Student: The target is a bacterial HTH-type transcriptional regulator.

Target sequence: MSNSSRRAAAARLLKSAALFAALGDGTRLEIVAKLADGSQQSITQLTAGADVTRQAITKHLHVLETAGIVQSTKRGRETLFALQPRSLEEAQRALAAIAVQWDAALGRLKTFVEE

Starting minibinder: DAAEEIQLAAAQTFVRTAIRFLRRRGLSGSPEAIELRSTLPKIIAKRPIVRRRSRLRRAARRRNS

Tutor: All structures and outcomes here are computed predictions, plausible but untested by experiment.

Student: The binder's Arg25, in helix 1, forms a salt bridge with target Glu30, while Ser38 and Arg51, in helix 2, make no lasting contact. Is Arg25Lys with Ser38Arg and Arg51Ala expected to enhance or reduce affinity?

Tutor: It is expected to enhance it greatly, making this variant the current lead. Lys25 keeps the bridge, the other two stay off the target, and the binder shifts, its Thr13 leaving target Gly24. These contacts don't explain the gain.

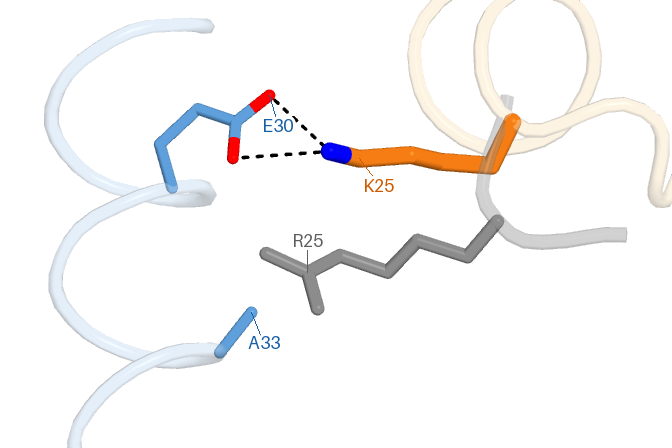
Arg25Lys, with the old side chain gray, the new one orange, and target Glu30 and Ala33 blue. Each close-up shows one of several predicted models, with close polar atoms joined by dashes; the text counts only contacts that most of the models share.

Student: In helix 2, Lys46 hydrogen-bonds to target Gln101 and rests against Trp102; binder Gln12 has no steady partner. Would I regret ordering Gln12Asp with Lys46Leu?

Tutor: No, predicted binding improves greatly, and both carry forward. Leu46 lies against target Gln101 and Trp102, Asp12 stays free, and binder Gln7 leaves target Ala17. Leucine plausibly suits the aromatic surface better than charged lysine, though either mutation could contribute.

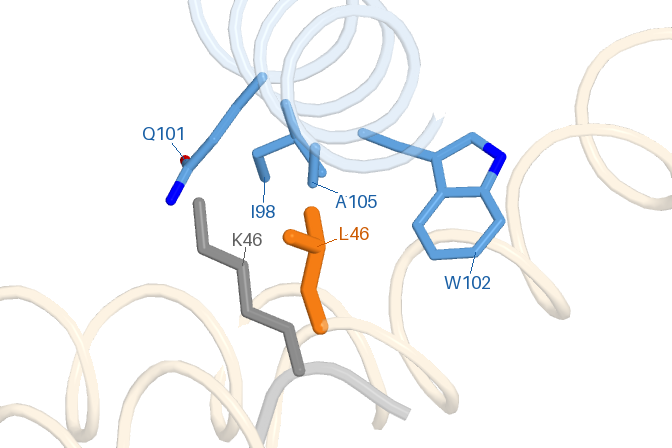
Lys46Leu beside target Gln101 and Trp102.

Student: Glu4, early in helix 1, touches target Leu13. Rate Glu4Gln for binding.

Tutor: Neutral, most likely, so it isn't kept. Gln4 hydrogen-bonds to target Gln101 instead, apparently an even trade.

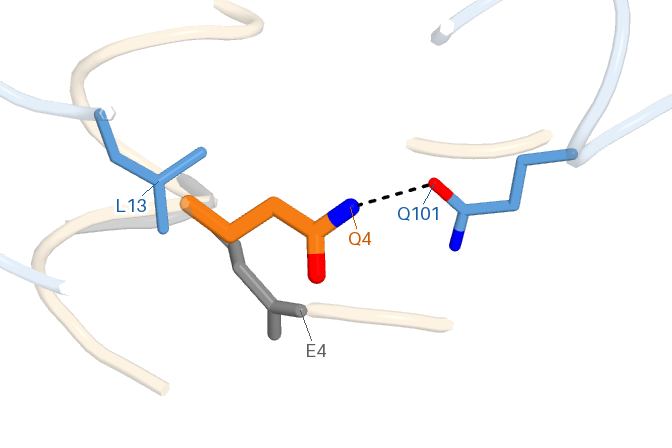
Glu4Gln with target Leu13 and Gln101.

Student: Glu32, in helix 2, has no stable target contact. How does Glu32Ala affect the bound state?

Tutor: The modelled complex is stabilised, and this becomes the current lead. Ala32 has no partner either, so contacts offer no explanation.

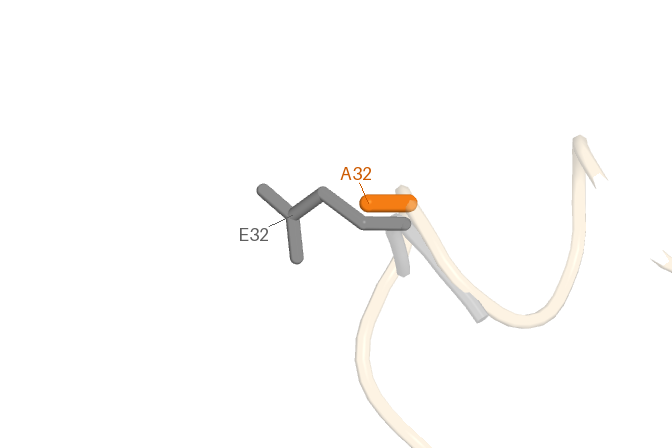
Glu32Ala, with no target residue near enough to draw.

Student: The binder's Phe14 sits against target Phe20, Leu23 and Leu95, its Phe21 against Leu29 and Glu30, and its Ala45 against Trp102. Where does a variant with Phe14Met, Phe21His and Ala45Ile stand?

Tutor: Far behind the current lead in predicted binding, with no reliable placement on the target. Losing two phenyl rings from largely hydrophobic surfaces may be responsible, but so may the bulkier isoleucine.

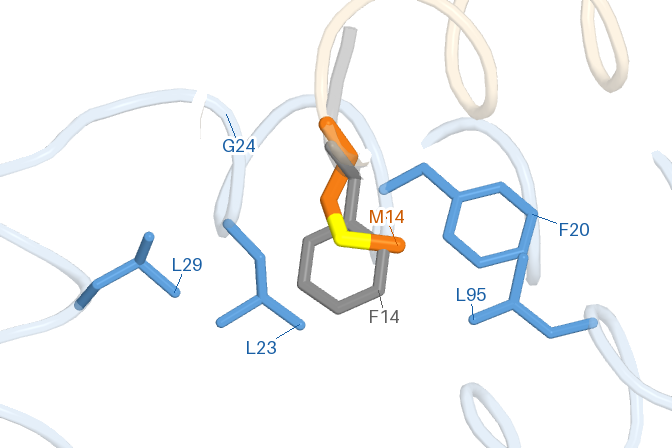
Phe14Met among target Phe20, Leu23 and Leu95.

Student: In the current lead, Glu4 hydrogen-bonds to target Gln101, and Thr17 meets the target's Gly24–Asp25 loop. Would Glu4Ile with Thr17Gln be a step backward?

Tutor: Yes, predicted binding worsens sharply. Ile4 touches target Leu13, while Gln17 touches Gly24 and hydrogen-bonds to the Gly26 backbone. Target Gln101 loses both its hydrogen bond and its contact with binder Leu46, which may outweigh the gains.

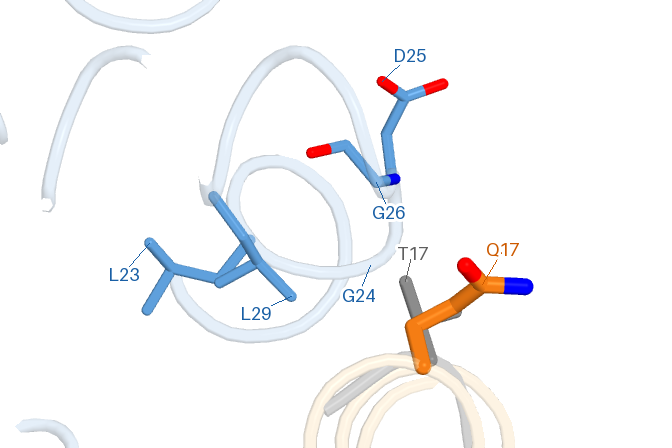
Thr17Gln beside target Gly24, Asp25 and Gly26.

Student: Binder Phe14 and Thr17 cover that hydrophobic patch and loop, while Leu36 only grazes target Leu95. Should Phe14Val, Thr17Ile and Leu36Asn together enhance or reduce affinity?

Tutor: A large reduction is expected, and no convincing bound arrangement emerges. Valine may be too small to replace the ring, although its effect isn't isolated.

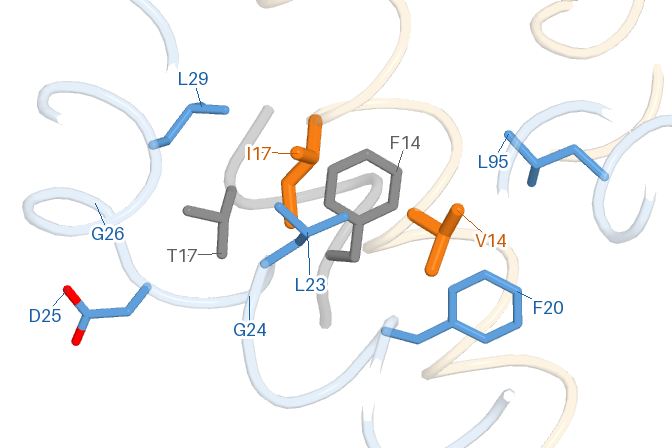
Phe14Val and Thr17Ile with target Phe20, Leu23, Gly24, Asp25 and Leu95.

Student: Binder Ala3 nestles against target Ala10, Leu13 and Leu14. Is Ala3Tyr something I'd regret ordering?

Tutor: Probably; predicted binding gets much worse, and the binder's position becomes uncertain. As this is the only mutation, the likely reason is that a ring cannot fit where a methyl group meets the target helix.

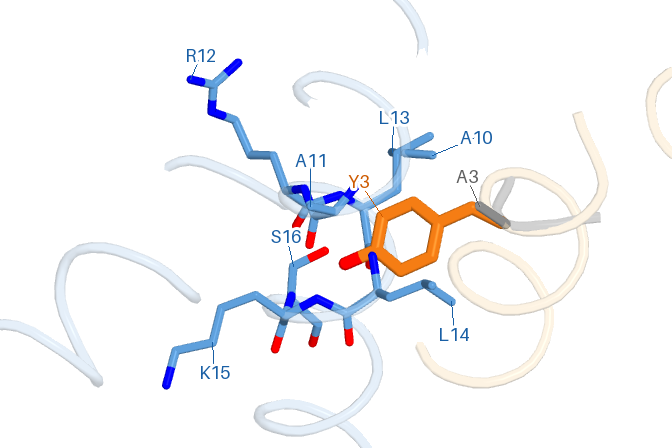
Ala3Tyr laid onto the earlier design's pose, near target Ala10, Leu13 and Leu14.

Student: Binder Gln7 touches target Leu13, Phe20 and Ile98 and hydrogen-bonds to Ser16; binder Phe21 covers target Leu29 and Glu30. Rate Gln7Phe with Phe21Arg.

Tutor: Very harmful, most likely. Phe7 keeps those neighbours without the hydrogen bond, and Arg21 forms a salt bridge with target Glu30. However, binder Leu8, Ala11 and Val15 lose hydrophobic contacts, suggesting that helix 1 sits less snugly.

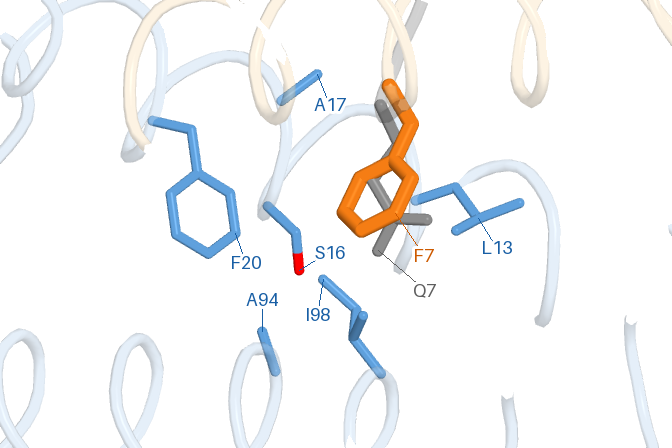
Gln7Phe among target Leu13, Ser16, Phe20 and Ile98.

Student: Binder Ala3 and Gln7 both touch target Leu13. Where does Ala3Ile with Gln7Thr stand against the current lead?

Tutor: Far behind, by prediction. Ile3 loses target Ala10. Thr7 hydrogen-bonds to the target's Leu13 backbone but gives up Ser16 and Ile98. Extra bulk at one position and shorter reach at the other could both hurt.

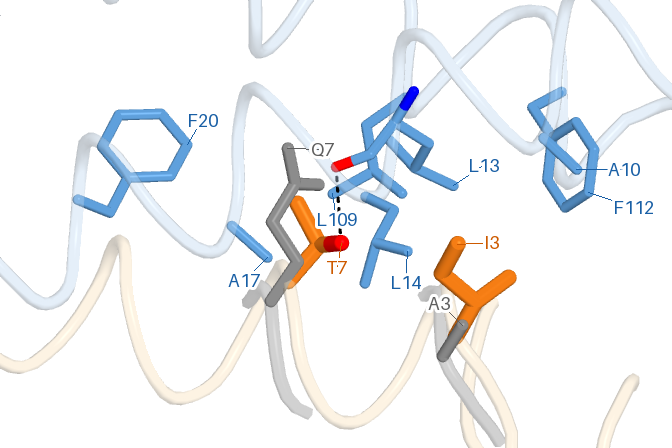
Gln7Thr and Ala3Ile near target Ala10, Leu13 and Phe20, with the old binder laid onto the new pose.

Student: Binder Val15 contacts target Leu95, and binder Arg24 just brushes Gly26 and Glu30. Would Val15Thr with Arg24Tyr be a step backward?

Tutor: Yes, a large one in predicted binding, with no dependable pose. Threonine may put a hydroxyl against a greasy surface, but the tyrosine could also be responsible.

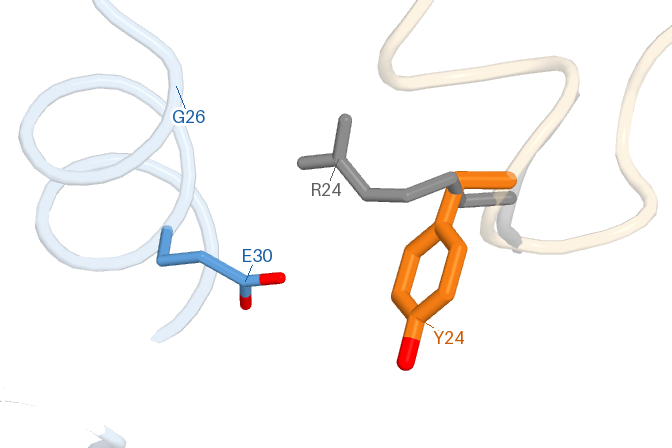
Arg24Tyr laid onto the earlier design's pose, near target Gly26 and Glu30.

Student: In helix 2, Lys42 lies along target Ala99 and Trp102 and forms a salt bridge with Asp103; binder Ile43 skims target Ile98. Is Lys42Glu with Ile43Val expected to enhance or reduce affinity?

Tutor: Expected to reduce it greatly. Val43 still skims, and Glu42 keeps the packing but brings a negative charge close to target Asp103. Repulsion probably replaces attraction.

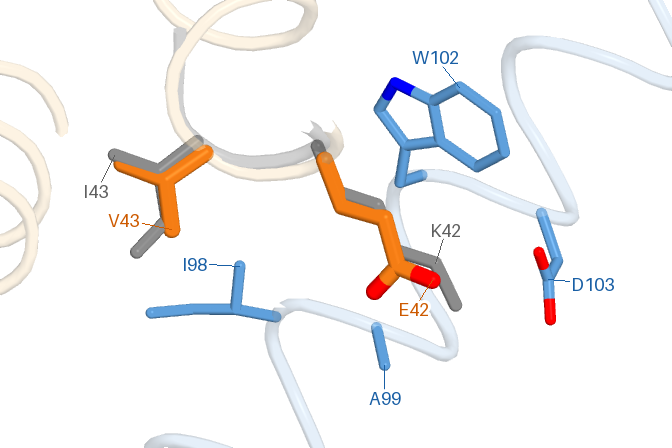
Lys42Glu and Ile43Val with target Ile98, Ala99, Trp102 and Asp103.

Student: Would I regret ordering Lys42Met alone, replacing that partner of target Asp103?

Tutor: Probably; modelled binding gets worse. Met42 still touches target Ala99 and Trp102 but forms no salt bridge, suggesting that the charge matters. Binder Gln7 and Val15 also lose target Ile98 and Leu95, respectively.

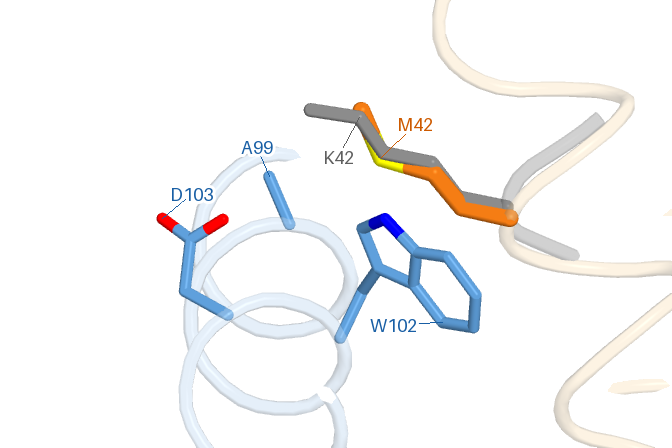
Lys42Met beside target Ala99, Trp102 and Asp103.

Student: Rate Glu4Tyr with Lys42Phe, which replace the binder's polar links to target Gln101 and Asp103.

Tutor: Very harmful, most likely. Tyr4 keeps the hydrogen bond and adds target Leu13, while Phe42 packs without a salt bridge. That loss may contribute, as may binder Arg53 approaching the similarly charged target Arg108.

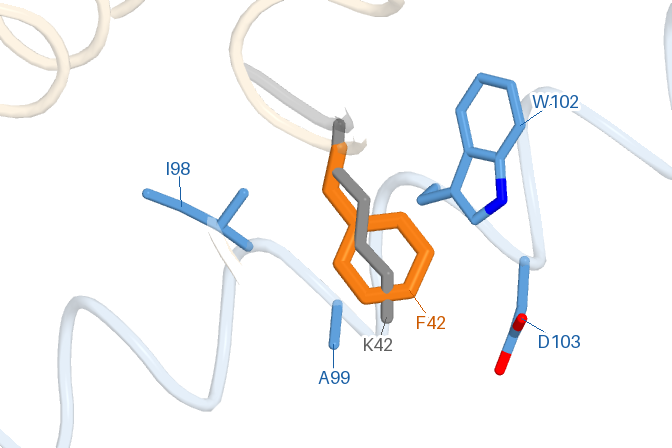
Lys42Phe beside target Ala99, Trp102 and Asp103.

Student: Given Glu4's hydrogen bond to target Gln101, how would you characterise the impact of Glu4Thr on the bound state?

Tutor: It is predicted to be destabilised. Thr4 hardly reaches target Leu13 or Gln101, so it is probably too short to keep the bond.

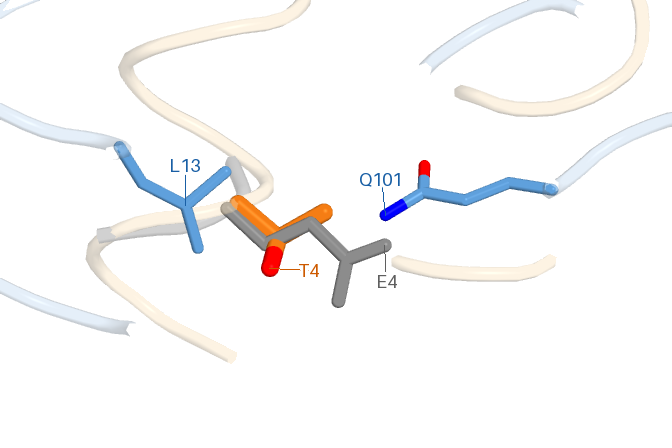
Glu4Thr with target Leu13 and Gln101.

Student: Binder Ala3 fits beside target Ala10, and binder Lys42 engages Trp102 and Asp103. Where does Ala3Ile with Lys42Trp stand?

Tutor: Far behind the current lead in computed binding. All three contacts go, leaving Ile3 on target Leu13 and Leu14, and Trp42 on Ala99. Both replacements may be too bulky.

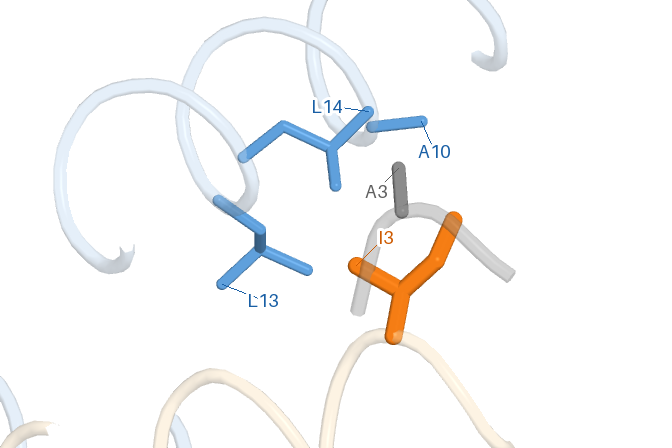
Ala3Ile against target Ala10, Leu13 and Leu14.

Student: With Glu4 now hydrogen-bonded to target Gln101, would Glu4Gln be a step backward?

Tutor: No, the prediction is more like standing still, and Glu4 stays. Gln4 keeps the bond, suggesting that reach and hydrogen bonding matter more here than charge.

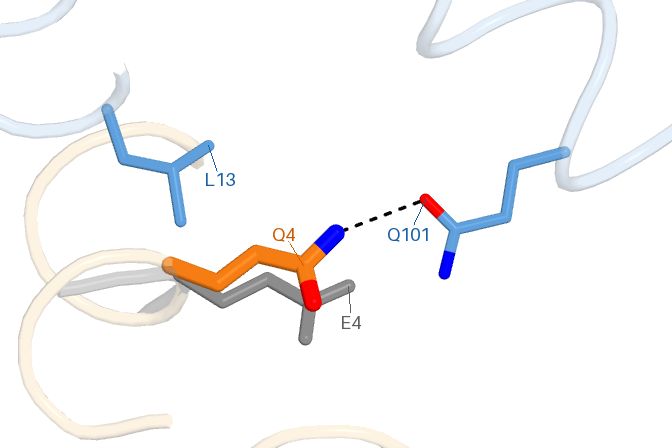
Glu4Gln beside target Leu13 and Gln101.

Student: Glu4Leu replaces that same partner of target Gln101, and Ala18Thr changes a binder residue scarcely touching target Leu29. Should the pair enhance or reduce affinity?

Tutor: It is expected to reduce it greatly. Leu4 rests on target Leu13, and Thr18 remains marginal. The missing hydrogen bond may matter, along with binder Val15 and Leu46 parting from target Leu95 and Gln101.

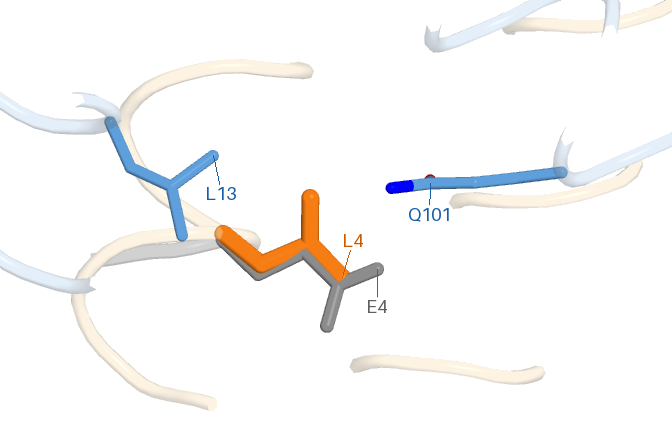
Glu4Leu with target Leu13 and Gln101.

Student: Which design comes out best overall?

Tutor: The one carrying Gln12Asp, Arg25Lys, Glu32Ala, Ser38Arg, Lys46Leu and Arg51Ala. It is predicted to bind far better than the start, with a confidently modelled interface.

Final sequence: DAAEEIQLAAADTFVRTAIRFLRRKGLSGSPAAIELRRTLPKIIALRPIVARRSRLRRAARRRNS

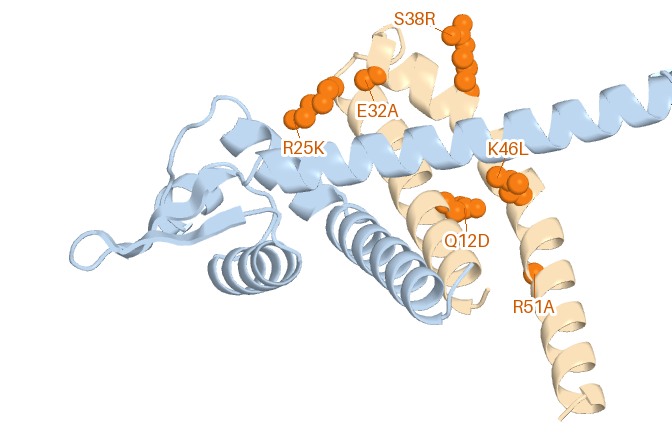
The final complex, with the target pale blue, the binder pale orange, and side chains that differ from the start as orange spheres.

Student: What does this target want from a binder?

Tutor: On helix 1, the predictions favor a small residue at position 3 and a hydrogen-bonding side chain at 4 long enough to reach target Gln101. They also favor keeping Gln7 by target Ser16, Thr17 against the loop, and hydrophobic Phe14, Val15 and Phe21, though that evidence comes from combined mutations. Position 25 offers a positive charge to target Glu30.

On helix 2, they favor lysine at 42 for target Asp103 and, less certainly, leucine at 46 against Trp102. They argue against bulk at 3, a short side chain at 4, and a neutral or negative residue at 42.